# Side-chain replacements in a nanobody designed against a DPANN acylphosphatase

Target, an acylphosphatase from the DPANN group: MRRVKVIIYGDVQGKYFRAGIKEKALFLDLNGYVKNNDDGSVTAILEGDDADIEEMIEFCKEGVRGASVDDVEVIEQDFKEEFDDFEIRY

Starting nanobody (both chains numbered sequentially): QVKLEESGGGLVQAGGSLRLSCAASGSTSLLFDMGWFRQAPGKEREFVADILMITGVKYYADSVKGRFTIYRDNYKNTVYLQMNSLKPEDTAVYYCNAVTHIFFKQYWGQGTQVTVSS

Computed backbone of the complex, before any changes:
Amino acid sequence: MRRVKVIIYGDVQGKYFRAGIKEKALFLDLNGYVKNNDDGSVTAILEGDDADIEEMIEFCKEGVRGASVDDVEVIEQDFKEEFDDFEIRY
Amino acid sequence: QVKLEESGGGLVQAGGSLRLSCAASGSTSLLFDMGWFRQAPGKEREFVADILMITGVKYYADSVKGRFTIYRDNYKNTVYLQMNSLKPEDTAVYYCNAVTHIFFKQYWGQGTQVTVSS
């Protein structure tokens, strides 16, 4: 079990992008949340298995329909078992 | 592998309705989304509607909002496009599209013609 903070830069605050991250997180059985940041980037907090988190990171780098991802920053955090679902936060 | 089969196209008068169907078969549990694009002669293929397969979140092109509805049959891996208030400018070949969670691979149907006469 692992926890990461992912910061996604680019044209990424469209309605579809966070919904796509939630869709993928539910597929991978990852917990956490995704939100838009004031600076135009998107933050996702992910808790789950290492392999599933790596797959989510690759998904974020590819982007979803209608988004253009410039860069993805991954910050390791101590696993807290803080979440039991995955939600879009506003 | 995923296969997509469209049906339900045809000729209809302006103001009329049609329902398109897209049946997915094969490794359908791996699908991220299913949706519809269309292409009129001499134009580029354009997005029409999309539905996410787990959450059911739906998206529409502005040109079809309020007239078209996408929805899914949970038991048959079939996605439908209900098209109401059809206009001549909706005339196109409509393509079903699906994207997988793994490797983001896309699959396309062969298309179904929709013709809206004035």

All structures and binding effects below were computed, so experiments might show otherwise.

## F32L

Against the target, F32L made for a far worse predicted binder. In CDR1, Phe32 had packed against target Gly20, Glu23 and Phe59. With leucine, no reliable pose emerged, suggesting that this helical surface needed the broad ring. The starting design remained the template.

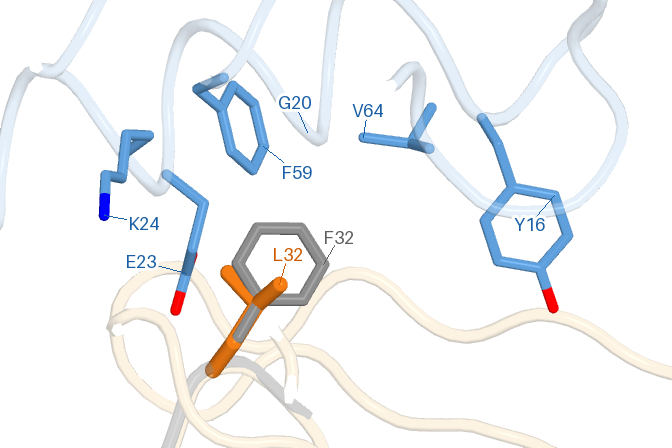
F32L near target Gly20, Glu23 and Phe59, with the old side chain gray, the new orange and target residues blue. Only one of the repeated predictions is pictured each time, with dashes for its possible hydrogen bonds; the discussion ignores those that don't recur across predictions.

## D33N

D33N enhanced predicted binding and entered the template. The CDR1 aspartate had formed a salt bridge with target Arg65, which the neutral asparagine only grazed, while binder Phe104 gained contact with target Glu62. Binder Asp50 also paired with Arg65, so a second acid may have been unnecessary.

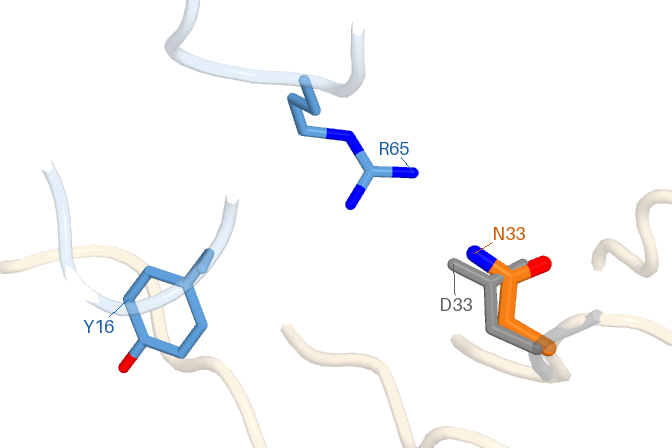
D33N beside target Tyr16 and Arg65.

## F32L+D50Q

As a result of F32L+D50Q, predicted affinity fell sharply. Leu32 retained only target Glu23 among the ring's partners, and Gln50 in CDR2 gave up the salt bridge to target Arg65. Binder Lys65 also approached the like-charged target Lys15. Since F32L had been damaging alone, the cost of D50Q remained unclear.

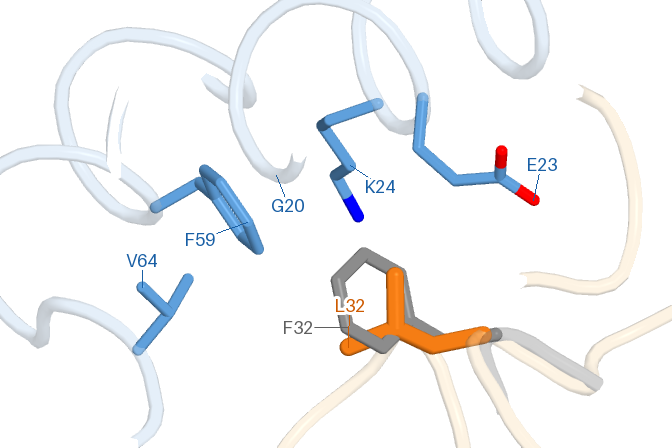
F32L near target Gly20, Glu23 and Phe59.

## S29P

S29P made for an essentially unchanged binder in the predictions and was not retained. Ser29 in CDR1 had only brushed target Phe27, and proline found no lasting partner, consistent with a peripheral position.

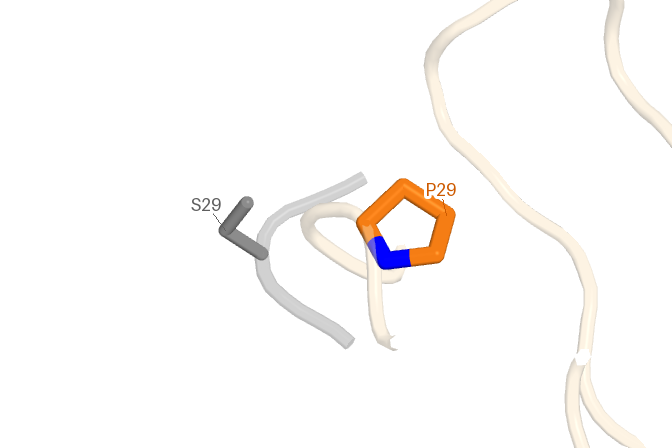
S29P, with the old binder laid onto the new pose and no target residue close enough to draw.

## T55N

When the binder was changed by T55N, severe impairment of predicted binding followed. Thr55 in CDR2 had packed against target Lys22 and Glu23, hydrogen bonding to the latter through both backbone and side chain. No dependable pose was found with asparagine, whose longer amide probably could not reproduce the hydroxyl's geometry.

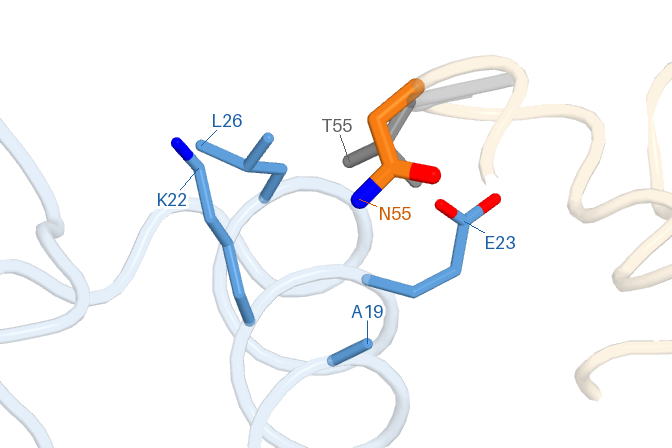
T55N near target Lys22 and Glu23, with the variant laid onto the earlier pose.

## Y59W

With Y59W, predicted affinity held, and the template kept tyrosine. Both rings packed against target Tyr16 from this CDR2 position, so the larger indole apparently fitted without adding anything useful.

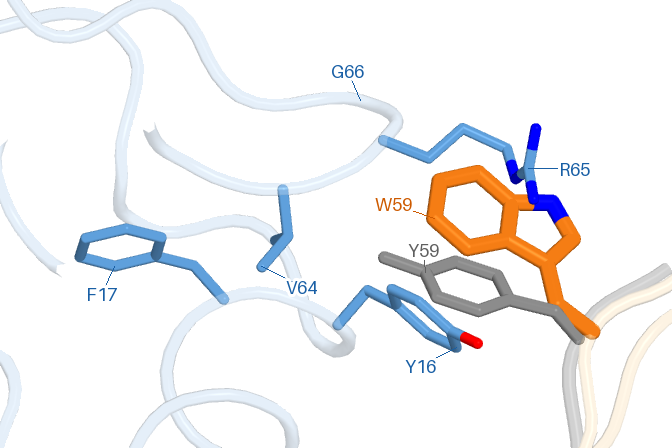
Y59W near target Tyr16 and Arg65.

## L52F+K105P

L52F+K105P made for a better predicted binder, which became the template. Leu52 in CDR2 had touched target Ala19 and Glu23; phenylalanine additionally reached Tyr16 and Gly20. Glycine's lack of a side chain leaves room for a ring against a helix. Neither residue at CDR3 position 105 touched the target consistently, although proline could have stiffened the loop, and the replacements were not tested separately.

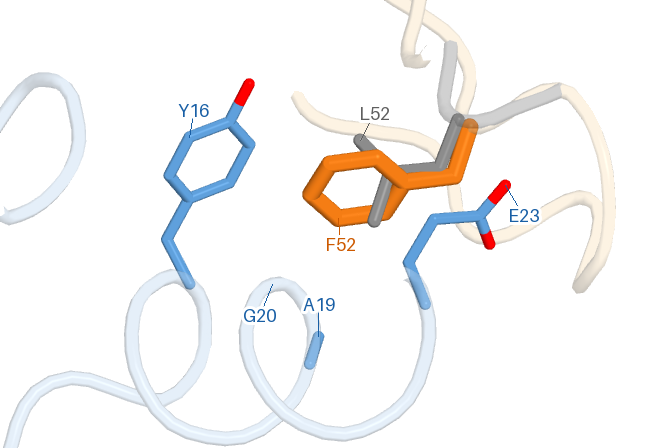
L52F near target Tyr16, Ala19, Gly20 and Glu23.

## F52T

F52T greatly impaired modelled binding. Threonine hydrogen bonded to target Glu23 but no longer covered Tyr16, Ala19 or Gly20. The hydrogen bonds that binder Asn33 and Asp50 made to Tyr16 in the template also disappeared, suggesting that the ring supported neighbouring contacts.

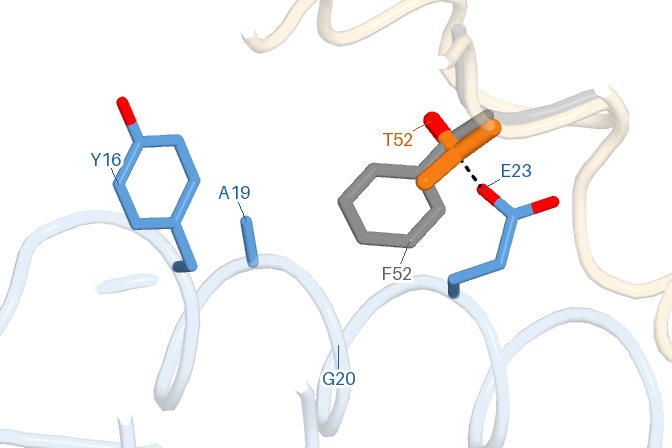
F52T near target Tyr16, Ala19, Gly20 and Glu23.

## Y59I

As a result of Y59I, predicted affinity decreased. Isoleucine still touched target Tyr16, and binder Val57 gained packing there, but Asn33 and Asp50 lost their hydrogen bonds to it. Given the tolerance of tryptophan, an aromatic neighbour may have helped to position Tyr16.

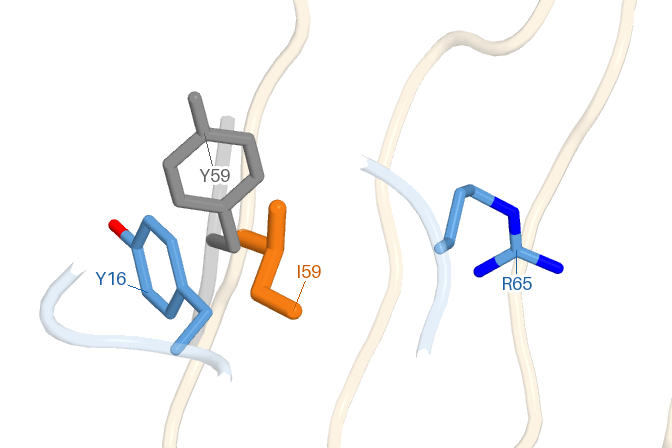
Y59I near target Tyr16 and Arg65.

## I54Y

Against the target, I54Y made for a much worse modelled binder. Tyrosine preserved this CDR2 residue's backbone hydrogen bond to target Glu23 and its packing on Glu23 and Leu26, but lost Phe27. The compact, branched isoleucine presumably fitted this hydrophobic patch better.

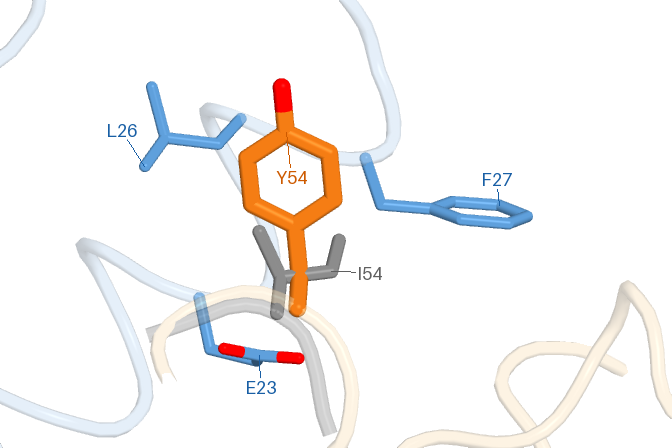
I54Y near target Glu23, Leu26 and Phe27.

## F52E+I54M

The binder was changed by F52E+I54M, and predicted binding suffered heavily. No credible pose remained to replace the packing of Phe52 and Ile54 along the target helix. Glutamate would have brought a like charge near target Glu23, and methionine is more flexible than isoleucine, but their effects could not be separated.

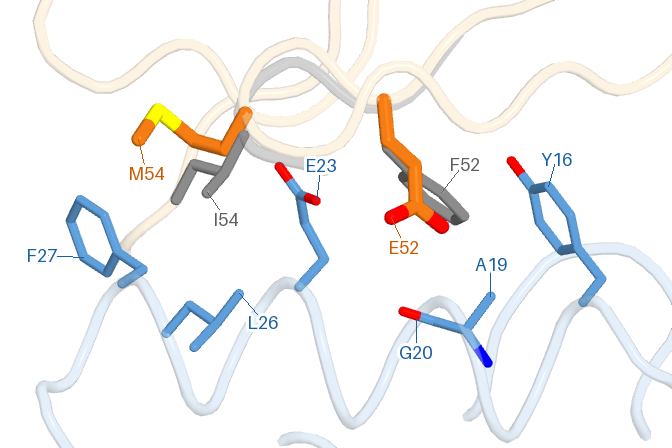
F52E+I54M near target Tyr16, Glu23 and Phe27, with the variant laid onto the earlier pose.

## H101V

With H101V, computed affinity declined. Valine kept this CDR3 position's backbone hydrogen bond to target Lys24 and its packing on Lys24 and Phe27, but did not reach Glu23. Binder Phe32 and Phe104 also lost contact with target Gly20 and Phe59, respectively, so the shorter side chain may have unsettled nearby packing.

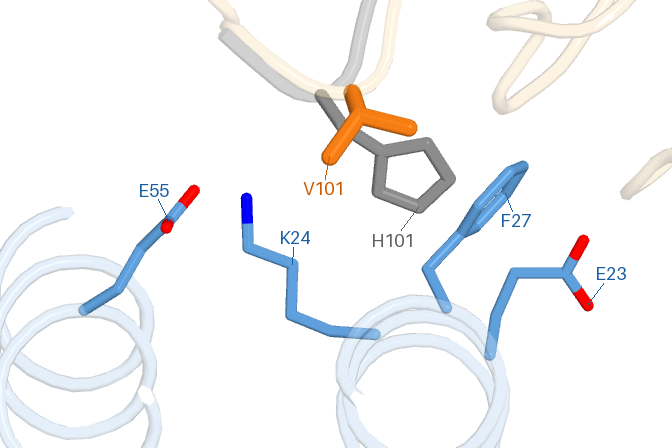
H101V near target Glu23, Lys24 and Phe27.

## F32V+I54L

F32V+I54L made for a far poorer predicted binder, with no trustworthy pose. Valine removed the ring lying against target Gly20 and Phe59, while leucine altered the branching beside target Leu26 and Phe27. Given the F32L result, losing the ring might have sufficed, leaving the effect of I54L unknown.

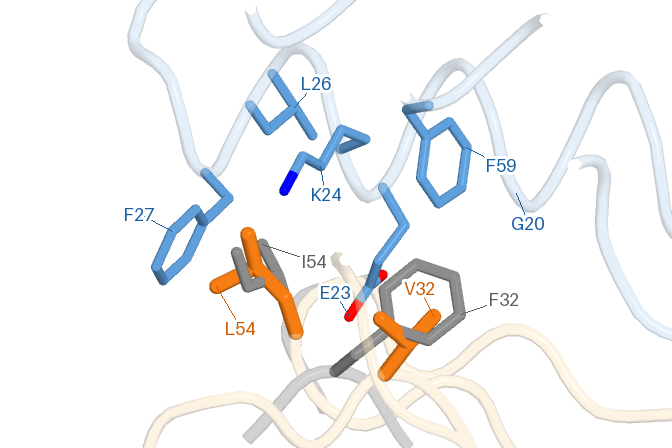
F32V+I54L near target Gly20, Glu23, Leu26, Phe27 and Phe59.

## F104R

F104R had no net effect on predicted binding and was set aside. Phe104 in CDR3 had packed against target Phe59 and Glu62. Arginine kept the former contact, formed a salt bridge with Glu62 and hydrogen bonded to the Gly63 backbone. The cost of desolvating its charge may have offset these gains.

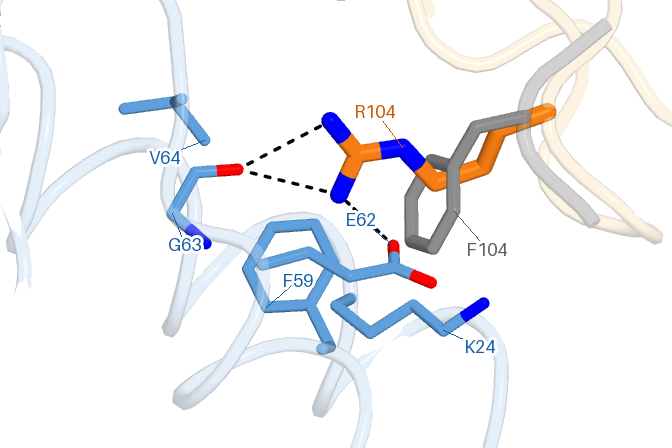
F104R near target Phe59, Glu62 and Gly63.

## T55S

As a result of T55S, predicted affinity decreased. Serine preserved both hydrogen bonds to target Glu23 but lost the packing on Lys22 and Glu23. Together with T55N, this suggested that threonine's methyl group and closely held hydroxyl both mattered.

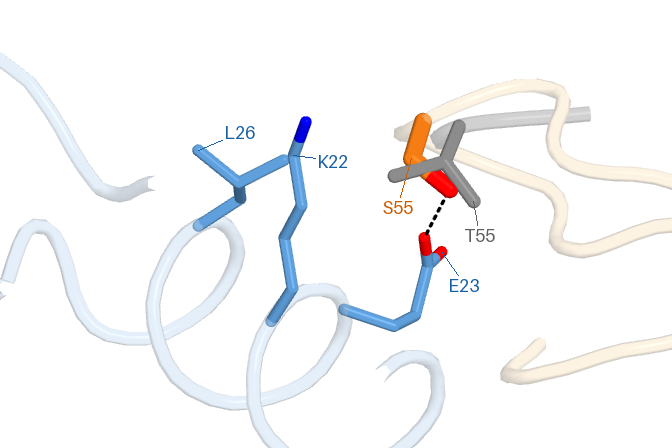
T55S near target Lys22, Glu23 and Leu26.

## F52S

F52S made for a much weaker predicted binder that could not be placed with confidence. Like threonine, serine was probably too small and polar to cover the target surface around Tyr16, Ala19 and Gly20.

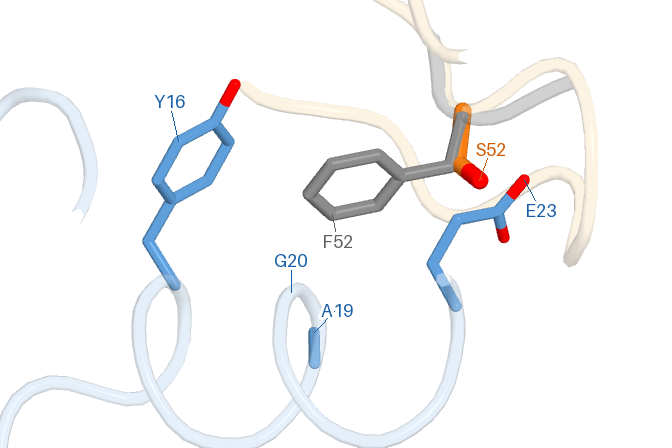
F52S near target Tyr16, Ala19, Gly20 and Glu23, with the variant laid onto the earlier pose.

## F104M

When the binder was changed by F104M, predicted binding was enhanced, and this design became the template. Methionine kept target Phe59 but released Glu62. Binder Ile102 gained a backbone hydrogen bond to target Glu55, while His101 left Glu23 and bonded to Lys24 through its side chain instead of its backbone. A flexible, uncharged residue may have allowed CDR3 to settle more favourably.

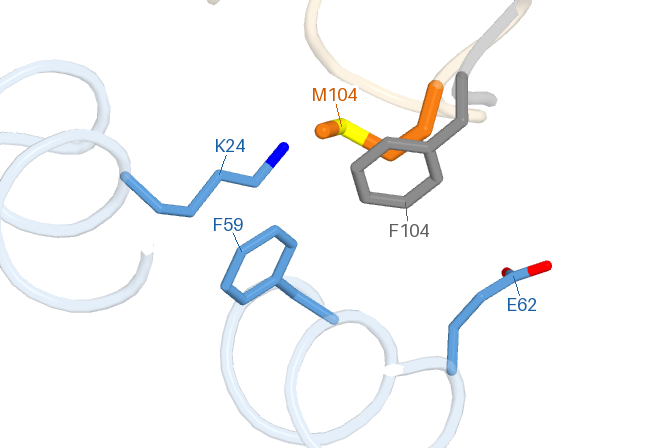
F104M near target Lys24, Phe59 and Glu62.

## F52L+M53L

With F52L+M53L, predicted affinity dropped steeply. Leu52 reached target Tyr16, Ala19 and Glu23 but missed Gly20, whereas Leu53 kept methionine's backbone hydrogen bond to Glu23. The new CDR3 bonds were lost, and binder Lys65 approached target Lys15. The result agreed with a preference for phenylalanine at 52, although M53L may have contributed.

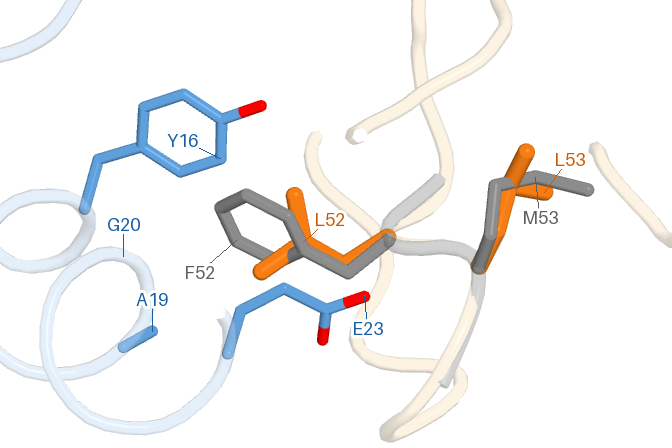
F52L+M53L near target Tyr16, Ala19, Gly20 and Glu23.

## N33Y

Against the target, N33Y made for a far worse predicted binder. Tyrosine exchanged asparagine's hydrogen bond to target Tyr16 for one to Arg65, and binder Tyr59 lost the contacts it had made in the template with target Lys15 and Ala19. The ring was probably too bulky for a site that had accommodated aspartate and asparagine.

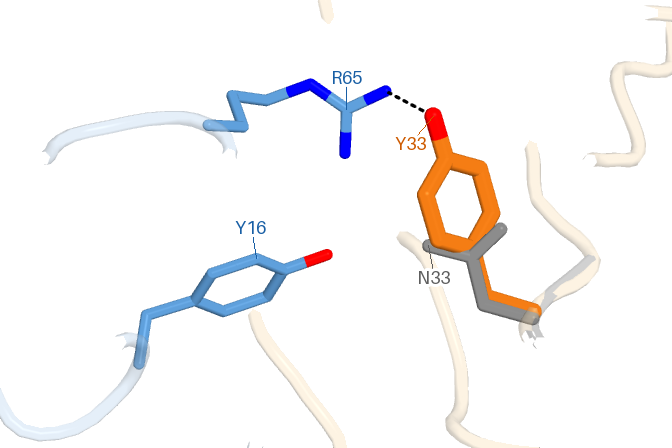
N33Y beside target Tyr16 and Arg65.

## The final design and the target's preferences

The best design carried D33N, L52F, F104M and K105P. It had a confidently modelled interface and was predicted to bind far better than the starting nanobody.

Final sequence: QVKLEESGGGLVQAGGSLRLSCAASGSTSLLFNMGWFRQAPGKEREFVADIFMITGVKYYADSVKGRFTIYRDNYKNTVYLQMNSLKPEDTAVYYCNAVTHIFMPQYWGQGTQVTVSS

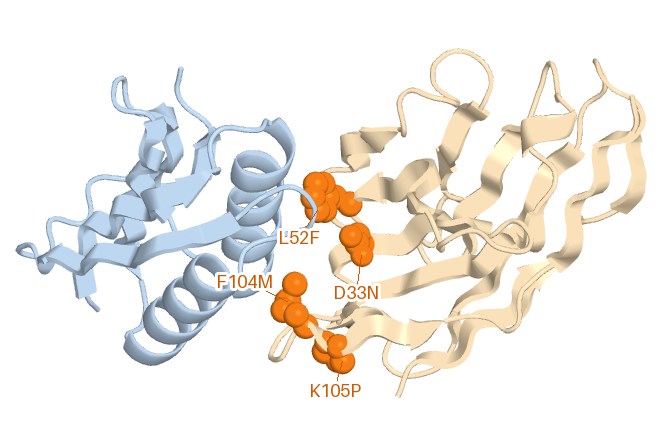
The final complex, with the target pale blue, the binder pale orange and side chains differing from the start as orange spheres.

The predictions favoured close packing along the target helix from Lys15 to Phe27. Binder positions 32 and 52 were best served by phenylalanines over Gly20, position 54 by isoleucine against Leu26 and Phe27, and position 55 by threonine, whose hydroxyl joined the CDR2 backbone in bonding to Glu23. Around target Tyr16, they favoured a small neutral amide at 33 and an aromatic residue at 59, with Asp50 bonding to both Tyr16 and Arg65. In CDR3, histidine at 101 suited target Lys24 and Phe27, and methionine at 104 suited target Phe59.

The predictions disfavoured smaller or polar residues at 52, smaller aliphatic ones at 32, tyrosine at 33 or 54, and either serine or asparagine at 55. New polar contacts at 33 and 52 did not compensate for lost packing, and an added salt bridge at 104 brought no predicted gain.